Changes to a nanobody against a Streptomyces DUF4817 domain-containing protein, and their predicted effects on binding

The target is a DUF4817 domain-containing protein from Streptomyces, and the binder is a nanobody; each chain is numbered sequentially from its first residue shown.

Target sequence: MAISIAQPRASQIPRGLVKYQEARRLFAETGHKPPPETTMRRWVQDFGLRTTKINGRVYVSYSDLLVPHAAWVNHTYSELLATRAAGATGTIP

Starting nanobody: QVQLQESGGGLVQPGGSLRLSCAASGSSSVMPLVGWYRQTPGNQRELVATIKYNGDADYADSLKGRFTISRENAENTVYLQMNSLKPEDTAIYYCKYTGSFSDYGYEDYWGQGTQVTVSS

A model of the two together, with the target as the first chain:
Amino acid sequence: MAISIAQPRASQIPRGLVKYQEARRLFAETGHKPPPETTMRRWVQDFGLRTTKINGRVYVSYSDLLVPHAAWVNHTYSELLATRAAGATGTIP
Amino acid sequence: QVQLQESGGGLVQPGGSLRLSCAASGSSSVMPLVGWYRQTPGNQRELVATIKYNGDADYADSLKGRFTISRENAENTVYLQMNSLKPEDTAIYYCKYTGSFSDYGYEDYWGQGTQVTVSS
């Protein structure tokens, strides 16, 4: 009885690399707020995350998204608290 | 809200060295992209160097080899090491933090500046 493991060649994607929509799904499946794709592209640029282009598609390490994701969640929460405390209009959409 | 404080400026002789620091404080201290800029009277701010969170750095071409930008993420601090200083490096030096946590764009934050004067 052999374990059925996906063929490495059937997945040309190195383990741990994801497209942005796959990252969003993984965040959601693990109970985390899924970031917009445009937000993750900004993280790639400003955090200097390594990307790999395969067949015209951009892949990023899912684990490399964890630090910027945590910072993004903390920032969003802090903005919510500041808006509630001040009673002023919130941030721009 | 993020506050940036530059330090390490001062008076130094030509050929000397200074190390500038830019420390972040406030509700979020993670700094994705940080840059150093400088400004002389009557001129626009000039980019000196930028550093990404991972440590990847870029420099103005004229300053390569004399200036080194670095960061210590555990201290939420970015440094600019300036060596072989020349009188033309005299300027107010500013740090800028670019936040990438808004779903709709970037938020830029500037420090108040620190004076560097290179004169004998």
């Amino acid at each position: 009885m052999a374990i059925s493991i996906a063929q490495p060649r059937a997945s040309q994607i190195p383990r741990g690399l994801v497209k942005y929509q796959e990252a969003r799904r993984l965040f959601a499946e693990t109970g985390h707020k899924p970031p917009p794709e445009t937000t993750m592209r900004r993280w790639v640029q400003d955090f200097g995350l390594r990307t790999t282009k395969i067949n015209g598609r951009v892949y990023v390490s899912y684990s490399d998204l964890l630090v910027p994701h945590a910072a993004w969640v903390n920032h969003t929460y802090s903005e919510l608290l500041a808006t509630r405390a001040a009673g002023a209009t919130g941030t721009i959409p | 809200q993020v506050q940036l404080q530059e330090s390490g400026g001062g008076l130094v002789q030509p050929g000397g060295s200074l190390r500038l620091s830019c420390a972040a404080s406030g509700s979020s201290s993670v700094m994705p992209l940080v840059g150093w800029y400088r400004q002389t009277p009557g001129n626009q701010r000039e980019l000196v160097a930028t550093i990404k969170y991972n440590g990847d750095a870029d420099y103005a071409d004229s300053l390569k080899g004399r200036f080194t930008i670095s960061r210590e993420n555990a201290e939420n601090t970015v440094y600019l090491q300036m060596n072989s200083l020349k009188p033309e490096d005299t300027a107010i030096y500013y740090c800028k933090y670019t936040g990438s946590f808004s779903d709709y764009g970037y938020e830029d934050y500037w420090g108040q500046g620190t004076q560097v004067t290179v004169s004998s």

Every structure and every binding outcome described here is a computer prediction, and none has been measured in the laboratory.

The first candidate carries D103F/G105F/E107F, all in CDR3 of the starting nanobody. Predicted binding is reduced, and the start remains the running best. In the start, D103 sits against the target's P36 and hydrogen-bonds to its T39. F103 keeps the contact with P36 and adds one with K33, but the hydrogen bond is gone. F105 and F107 make no lasting contact, and nearby F101 and S102 lose their contacts with the target's F47 and R42. A likely factor is that phenylalanine cannot replace the polar bond of the aspartate, though the three mutations are not separated.

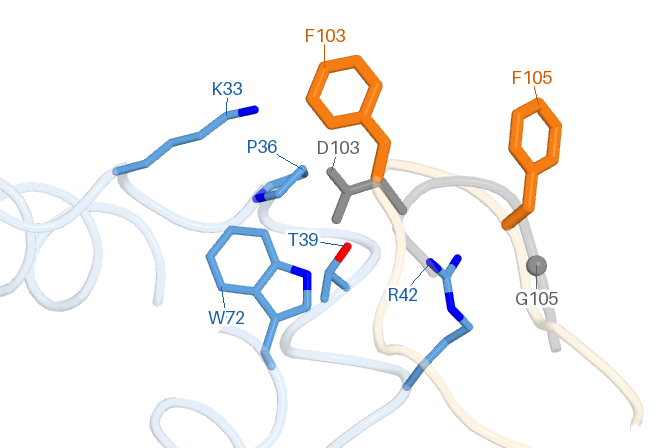
Close-up of D103F and G105F, with the old side chains in gray, the new ones in orange and target residues K33, P36, T39, R42 and W72 in blue. Only one of the repeated predictions is pictured each time, with dashes for its possible hydrogen bonds; some don't hold up in repeat predictions, and the text doesn't count them.

The next candidate combines S27G in CDR1, Y53D in CDR2 and D103S in CDR3. Together they are predicted to destabilize the complex severely, so the start stays the running best. In the start, S27 has only a marginal contact with the target's S78. Y53 pairs with D46 through the backbones of both residues and rests its ring on F47 and V67, while D103 holds P36 and T39. The model finds no reliable placement for the variant, so its new contacts cannot be read. One plausible contributor is Y53D, which puts a negative charge near the target's D46 and removes an aromatic ring from F47.

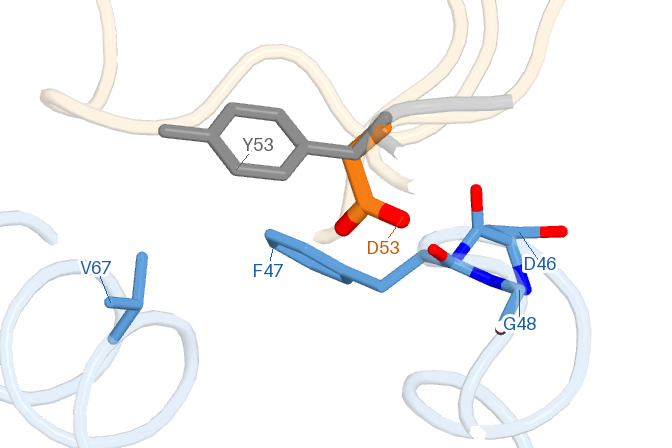
Close-up of Y53D, the variant laid onto the earlier design's pose, with target residues D46, F47, G48 and V67.

Y53L/F101G/Y106H follows, touching CDR2 once and CDR3 twice. Predicted binding is again strongly reduced, and the running best does not change. F101 starts out among the target's F47, A71, W72 and H75, and its backbone hydrogen-bonds to W72; Y106 lies against R42 and D46. The variant has no dependable predicted position. Glycine has no side chain with which to fill the place of F101, which probably contributes, but the shares of L53 and H106 remain unknown.

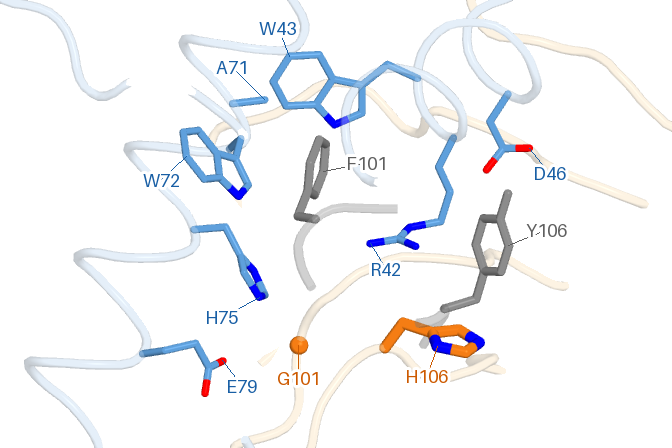
Close-up of F101G and Y106H, the variant laid onto the earlier design's pose, with target residues R42, W43, D46, A71, W72, H75 and E79.

K52S, a single CDR2 mutation, is predicted to diminish binding, and the start is kept. The K52 side chain hydrogen-bonds to the backbone of the target's Q45 and lies along Q45 and D46. With serine, the nanobody is modelled in a different position, where S52 hydrogen-bonds to the target's E22 instead. Serine is shorter and uncharged, so it probably cannot make up for the lysine's reach and its favorable charge near D46.

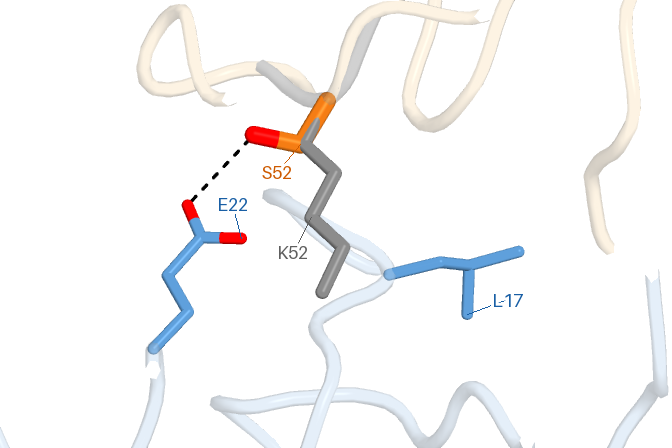
Close-up of K52S, the old binder laid onto the new pose, with target residues L17 and E22.

Y106S, another single mutation, lies in CDR3. It is predicted to boost binding, and the nanobody carrying it becomes the running best. The tyrosine rests on the target's R42 and D46, whereas S106 has only a slight contact with R42. The contacts therefore do not explain the gain; a bulky ring may simply fit poorly here, but that is a guess.

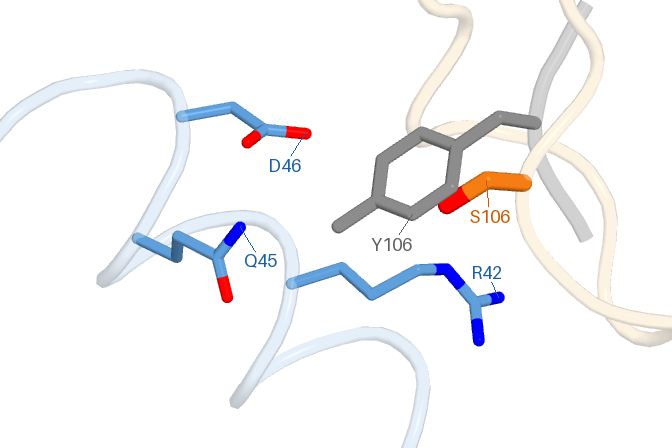
Close-up of Y106S, with target residues R42, Q45 and D46.

On this new background, one candidate joins P32D in CDR1, Y53L in CDR2 and S102Y in CDR3. The combination is predicted to be very harmful and is not carried forward. P32 lies against the target's D46 and F47, Y53 pairs with D46 and covers F47 and V67, and the backbone of S102 hydrogen-bonds to R42. No trustworthy arrangement is predicted for the variant. D32 would bring a negative charge close to D46, a probable source of repulsion, but the other two mutations could matter as much.

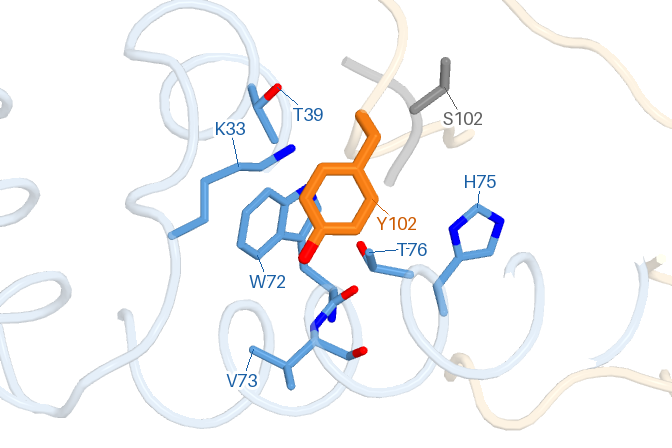
Close-up of S102Y, the variant laid onto the earlier design's pose, with target residues K33, T39, W72, V73, H75 and T76.

L33G changes one CDR1 residue. On its own it is predicted to destabilize the complex greatly, leaving the running best in place. L33 touches only the target's D46, so the lost contact looks small beside the size of the effect, and the variant has no reliable modelled position. Glycine also makes a loop more flexible, so the damage may come partly from a CDR1 that no longer holds its shape.

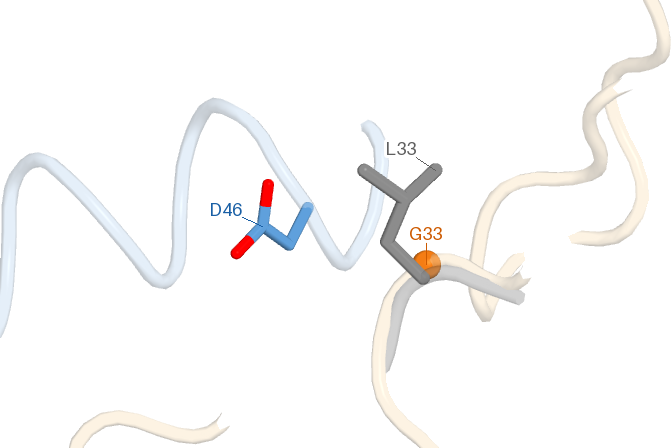
Close-up of L33G, the variant laid onto the earlier design's pose, with target residue D46.

D103G is also a lone mutation, this time in CDR3. Predicted binding is reduced, and D103 is retained. In the running best, D103 forms a salt bridge with the target's K33, hydrogen-bonds to T39 and W72, and sits against P36 and W72. G103 keeps only a hydrogen bond from its backbone to T39, and neighboring F101 loses its contact with F47. The simplest reading is that glycine lacks the acidic side chain that makes the salt bridge.

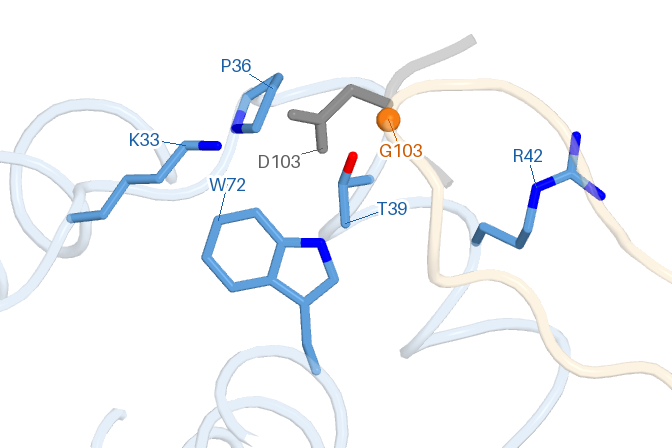
Close-up of D103G, with target residues K33, P36, T39, R42 and W72.

Y53W/S102F/D103S spans CDR2 and CDR3. It is predicted to weaken binding by a wide margin, and the running best stands. W53 keeps the contacts of Y53: the backbone pairing with the target's D46 and the packing on F47 and V67. F102 gives up the backbone bond to R42 and moves onto W72 and H75. S103 has no stable contact, so the salt bridge to K33 is lost, and S100 loses its hydrogen bonds to W43 and D46. Since W53 preserves its contacts, the trouble more likely lies in CDR3, although the mutations are not separated.

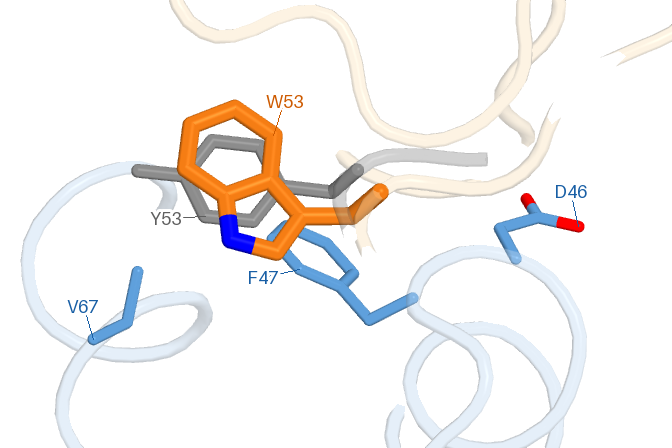
Close-up of Y53W, with target residues D46, F47 and V67.

S102Y now appears alone. It is predicted to be harmful, so S102 stays. Y102 settles on the target's A71 and H75, but the backbone hydrogen bond to R42 disappears. S100 also loses its bonds to W43 and D46, and F101 loses its backbone bond to W72 while touching W43 and P68. The large ring probably crowds the loop, costing its neighbors more than it gains.

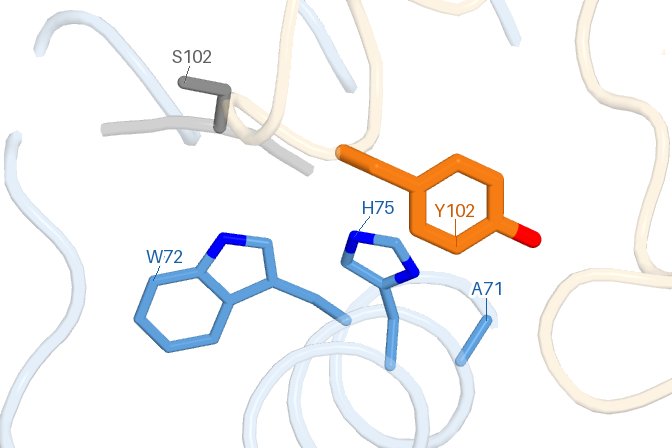
Close-up of S102Y, with target residues A71, W72 and H75.

V30I/G99S/S100P places one mutation in CDR1 and two in CDR3. Predicted binding is improved, and all three join Y106S in the running best. I30 keeps the contact with the target's F47 but not the one with A71, and residue 99 has no steady contact before or after. S100 uses hydrogen bonds to W43 and D46; P100 replaces them with packing on R42, W43 and D46. F101 also gains contact with W43, and K52 with Q45. A rigid proline may hold the loop in a suitable shape, but the benefit belongs to the set, not to any one member.

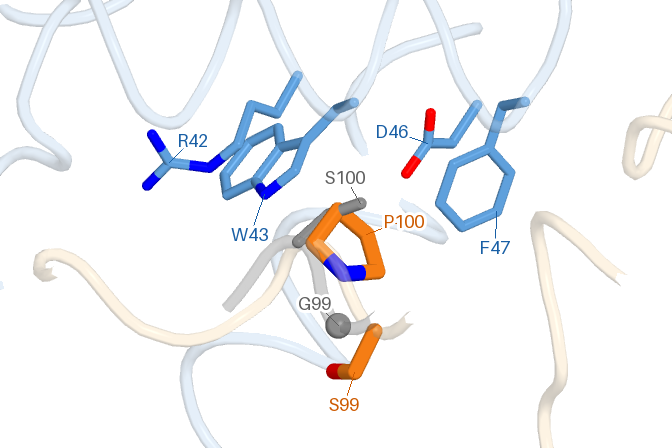
Close-up of S100P and G99S, with target residues R42, W43, D46 and F47.

F101Q alters one CDR3 residue of this improved nanobody. The mutation is predicted to be severely harmful and is dropped. F101 fills a space bordered by the target's W43, F47, P68, A71, W72 and H75. Q101 turns to T39 and R42, hydrogen-bonding to R42, and the whole nanobody shifts, with P100 leaving R42 and W43. A polar side chain is probably a poor substitute for an aromatic ring in such largely nonpolar surroundings.

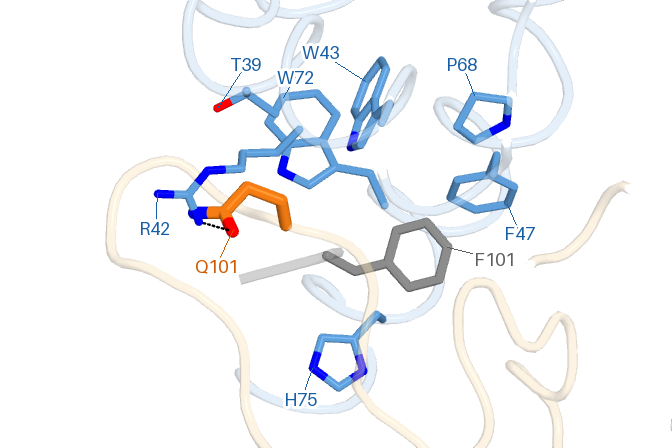
Close-up of F101Q, with target residues T39, R42, W43, F47, P68, W72 and H75.

P32S/L33F/Y104M combines two CDR1 mutations with one in CDR3. Predicted binding is essentially unchanged, and the running best is kept as it was. S32 still touches the target's F47 but no longer D46, F33 holds the D46 contact of L33, and M104 loses a faint touch on R42. K52 also gives up its contacts with Q45 and G48. F33 probably serves because it is still a sizeable nonpolar side chain, although small opposing effects could be hidden within the set.

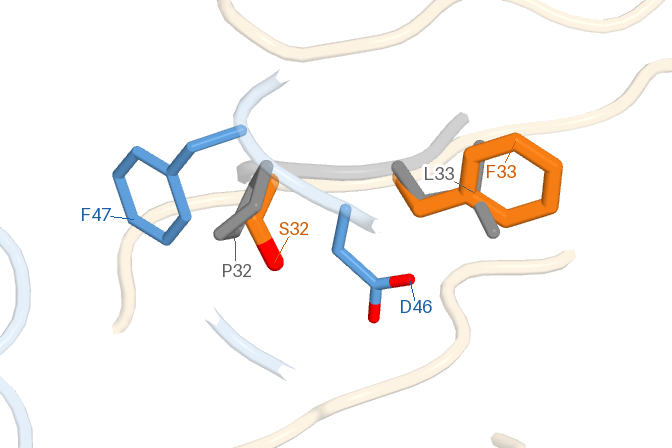
Close-up of P32S and L33F, with target residues D46 and F47.

I30V/P32A/P100S returns positions 30 and 100 to their starting residues and trims P32. The set is predicted to diminish binding, so I30, P32 and P100 remain. V30 regains the target's A71, and A32 keeps both D46 and F47. S100 recovers its hydrogen bonds to W43 and D46 but loses the packing on R42 and W43. This agrees with the earlier gain from the set containing S100P, yet it does not prove that proline is responsible.

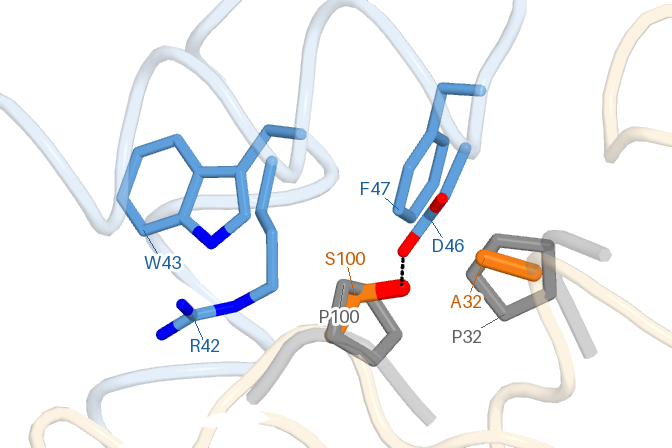
Close-up of P100S and P32A, with target residues R42, W43, D46 and F47.

P32K/Y104D/E107K introduces three charged residues. Predicted binding falls sharply, and none is adopted. P32 rests on the target's D46 and F47, Y104 only grazes R42, and E107 lies near E79, which has the same charge. Lysine at 107 might be expected to relieve that repulsion, but the variant has no dependable modelled position. Burying a charged lysine against F47 may be costly, though the contacts cannot show which mutation does the damage.

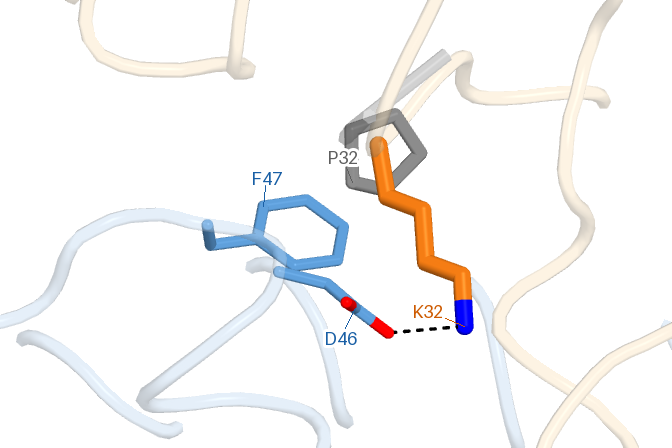
Close-up of P32K, with target residues D46 and F47.

F101H is a single mutation at the CDR3 position where glutamine appeared earlier. It too is predicted to destabilize the complex strongly, and F101 is kept. H101 touches only the target's R42, having left the whole group of W43, F47, P68, A71, W72 and H75. The nanobody shifts, and P100 loses R42, W43 and D46. Histidine has a ring, but a more polar one, which probably suits this nonpolar space less well.

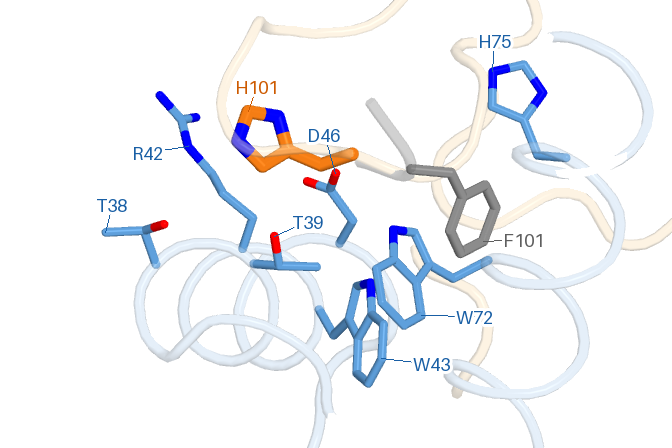
Close-up of F101H, with target residues T38, T39, R42, W43, D46, W72 and H75.

Y53R/F101M/E107P changes one CDR2 and two CDR3 residues. The combination is predicted to be highly harmful, and the running best is untouched. R53 retains the backbone pairing with the target's D46 and the contact with F47. M101 reaches only W72 and H75, and P107 makes no lasting contact, though the like charge near E79 is gone. The nanobody shifts again, and P100 leaves R42 and W43. Methionine is nonpolar but lacks a flat ring, which may be why it covers less of the site.

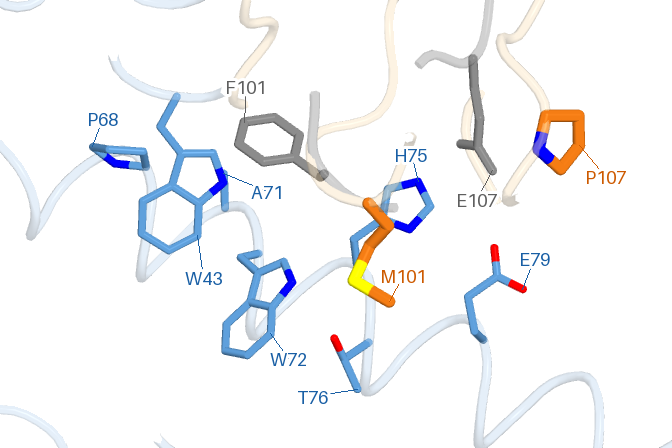
Close-up of F101M and E107P, with target residues W43, P68, A71, W72, H75, T76 and E79.

The overall best is therefore the starting nanobody with V30I/G99S/S100P/Y106S. It is predicted to bind far better than the start, and its modelled interface is confident.

Final nanobody: QVQLQESGGGLVQPGGSLRLSCAASGSSSIMPLVGWYRQTPGNQRELVATIKYNGDADYADSLKGRFTISRENAENTVYLQMNSLKPEDTAIYYCKYTSPFSDYGSEDYWGQGTQVTVSS

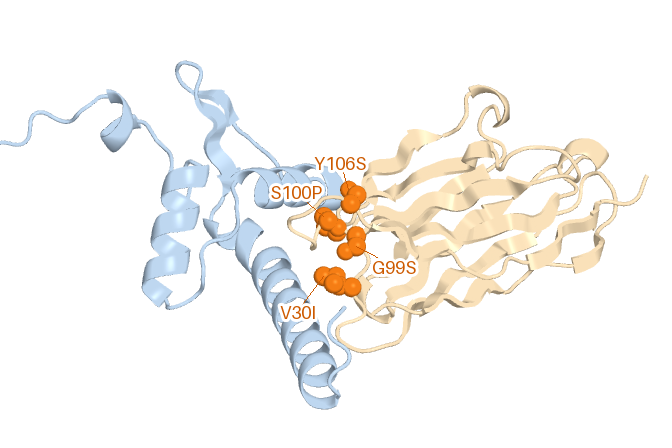
The whole final complex, with the target in pale blue, the binder in pale orange and the side chains that differ from the start as orange spheres.

For this target, the predictions favor a binder built around an aromatic residue at position 101, set among the target's W43, F47, P68, A71, W72 and H75. Glutamine and histidine each fail there alone, and glycine and methionine fail in combinations. Position 103 favors an acid able to bond with T39 and W72; glycine alone is worse, and phenylalanine and serine appear only in losing sets. Position 52 favors a long, positively charged side chain that reaches the backbone of Q45 beside D46. Position 33 favors a sizeable nonpolar residue, since glycine is very damaging while phenylalanine is tolerated within a neutral set. Position 102 favors a small residue whose backbone can bond to R42, and tyrosine there is harmful. Position 106 favors serine over tyrosine, for reasons the contacts leave open.

Other lessons are less certain. Proline at 100 accompanies the better result in both sets that compare it with serine, but never alone. Tyrosine at 53 is best left in place, as every set that changes it loses, even when the contacts with D46 and F47 survive. At 32, proline and serine both appear compatible with binding, while the sets bringing in aspartate or lysine do badly. Overall, the predictions advise against polar replacements at 101, the loss of the acid at 103, a bulky ring at 102 and added negative charge near D46, the last resting only on combined mutations.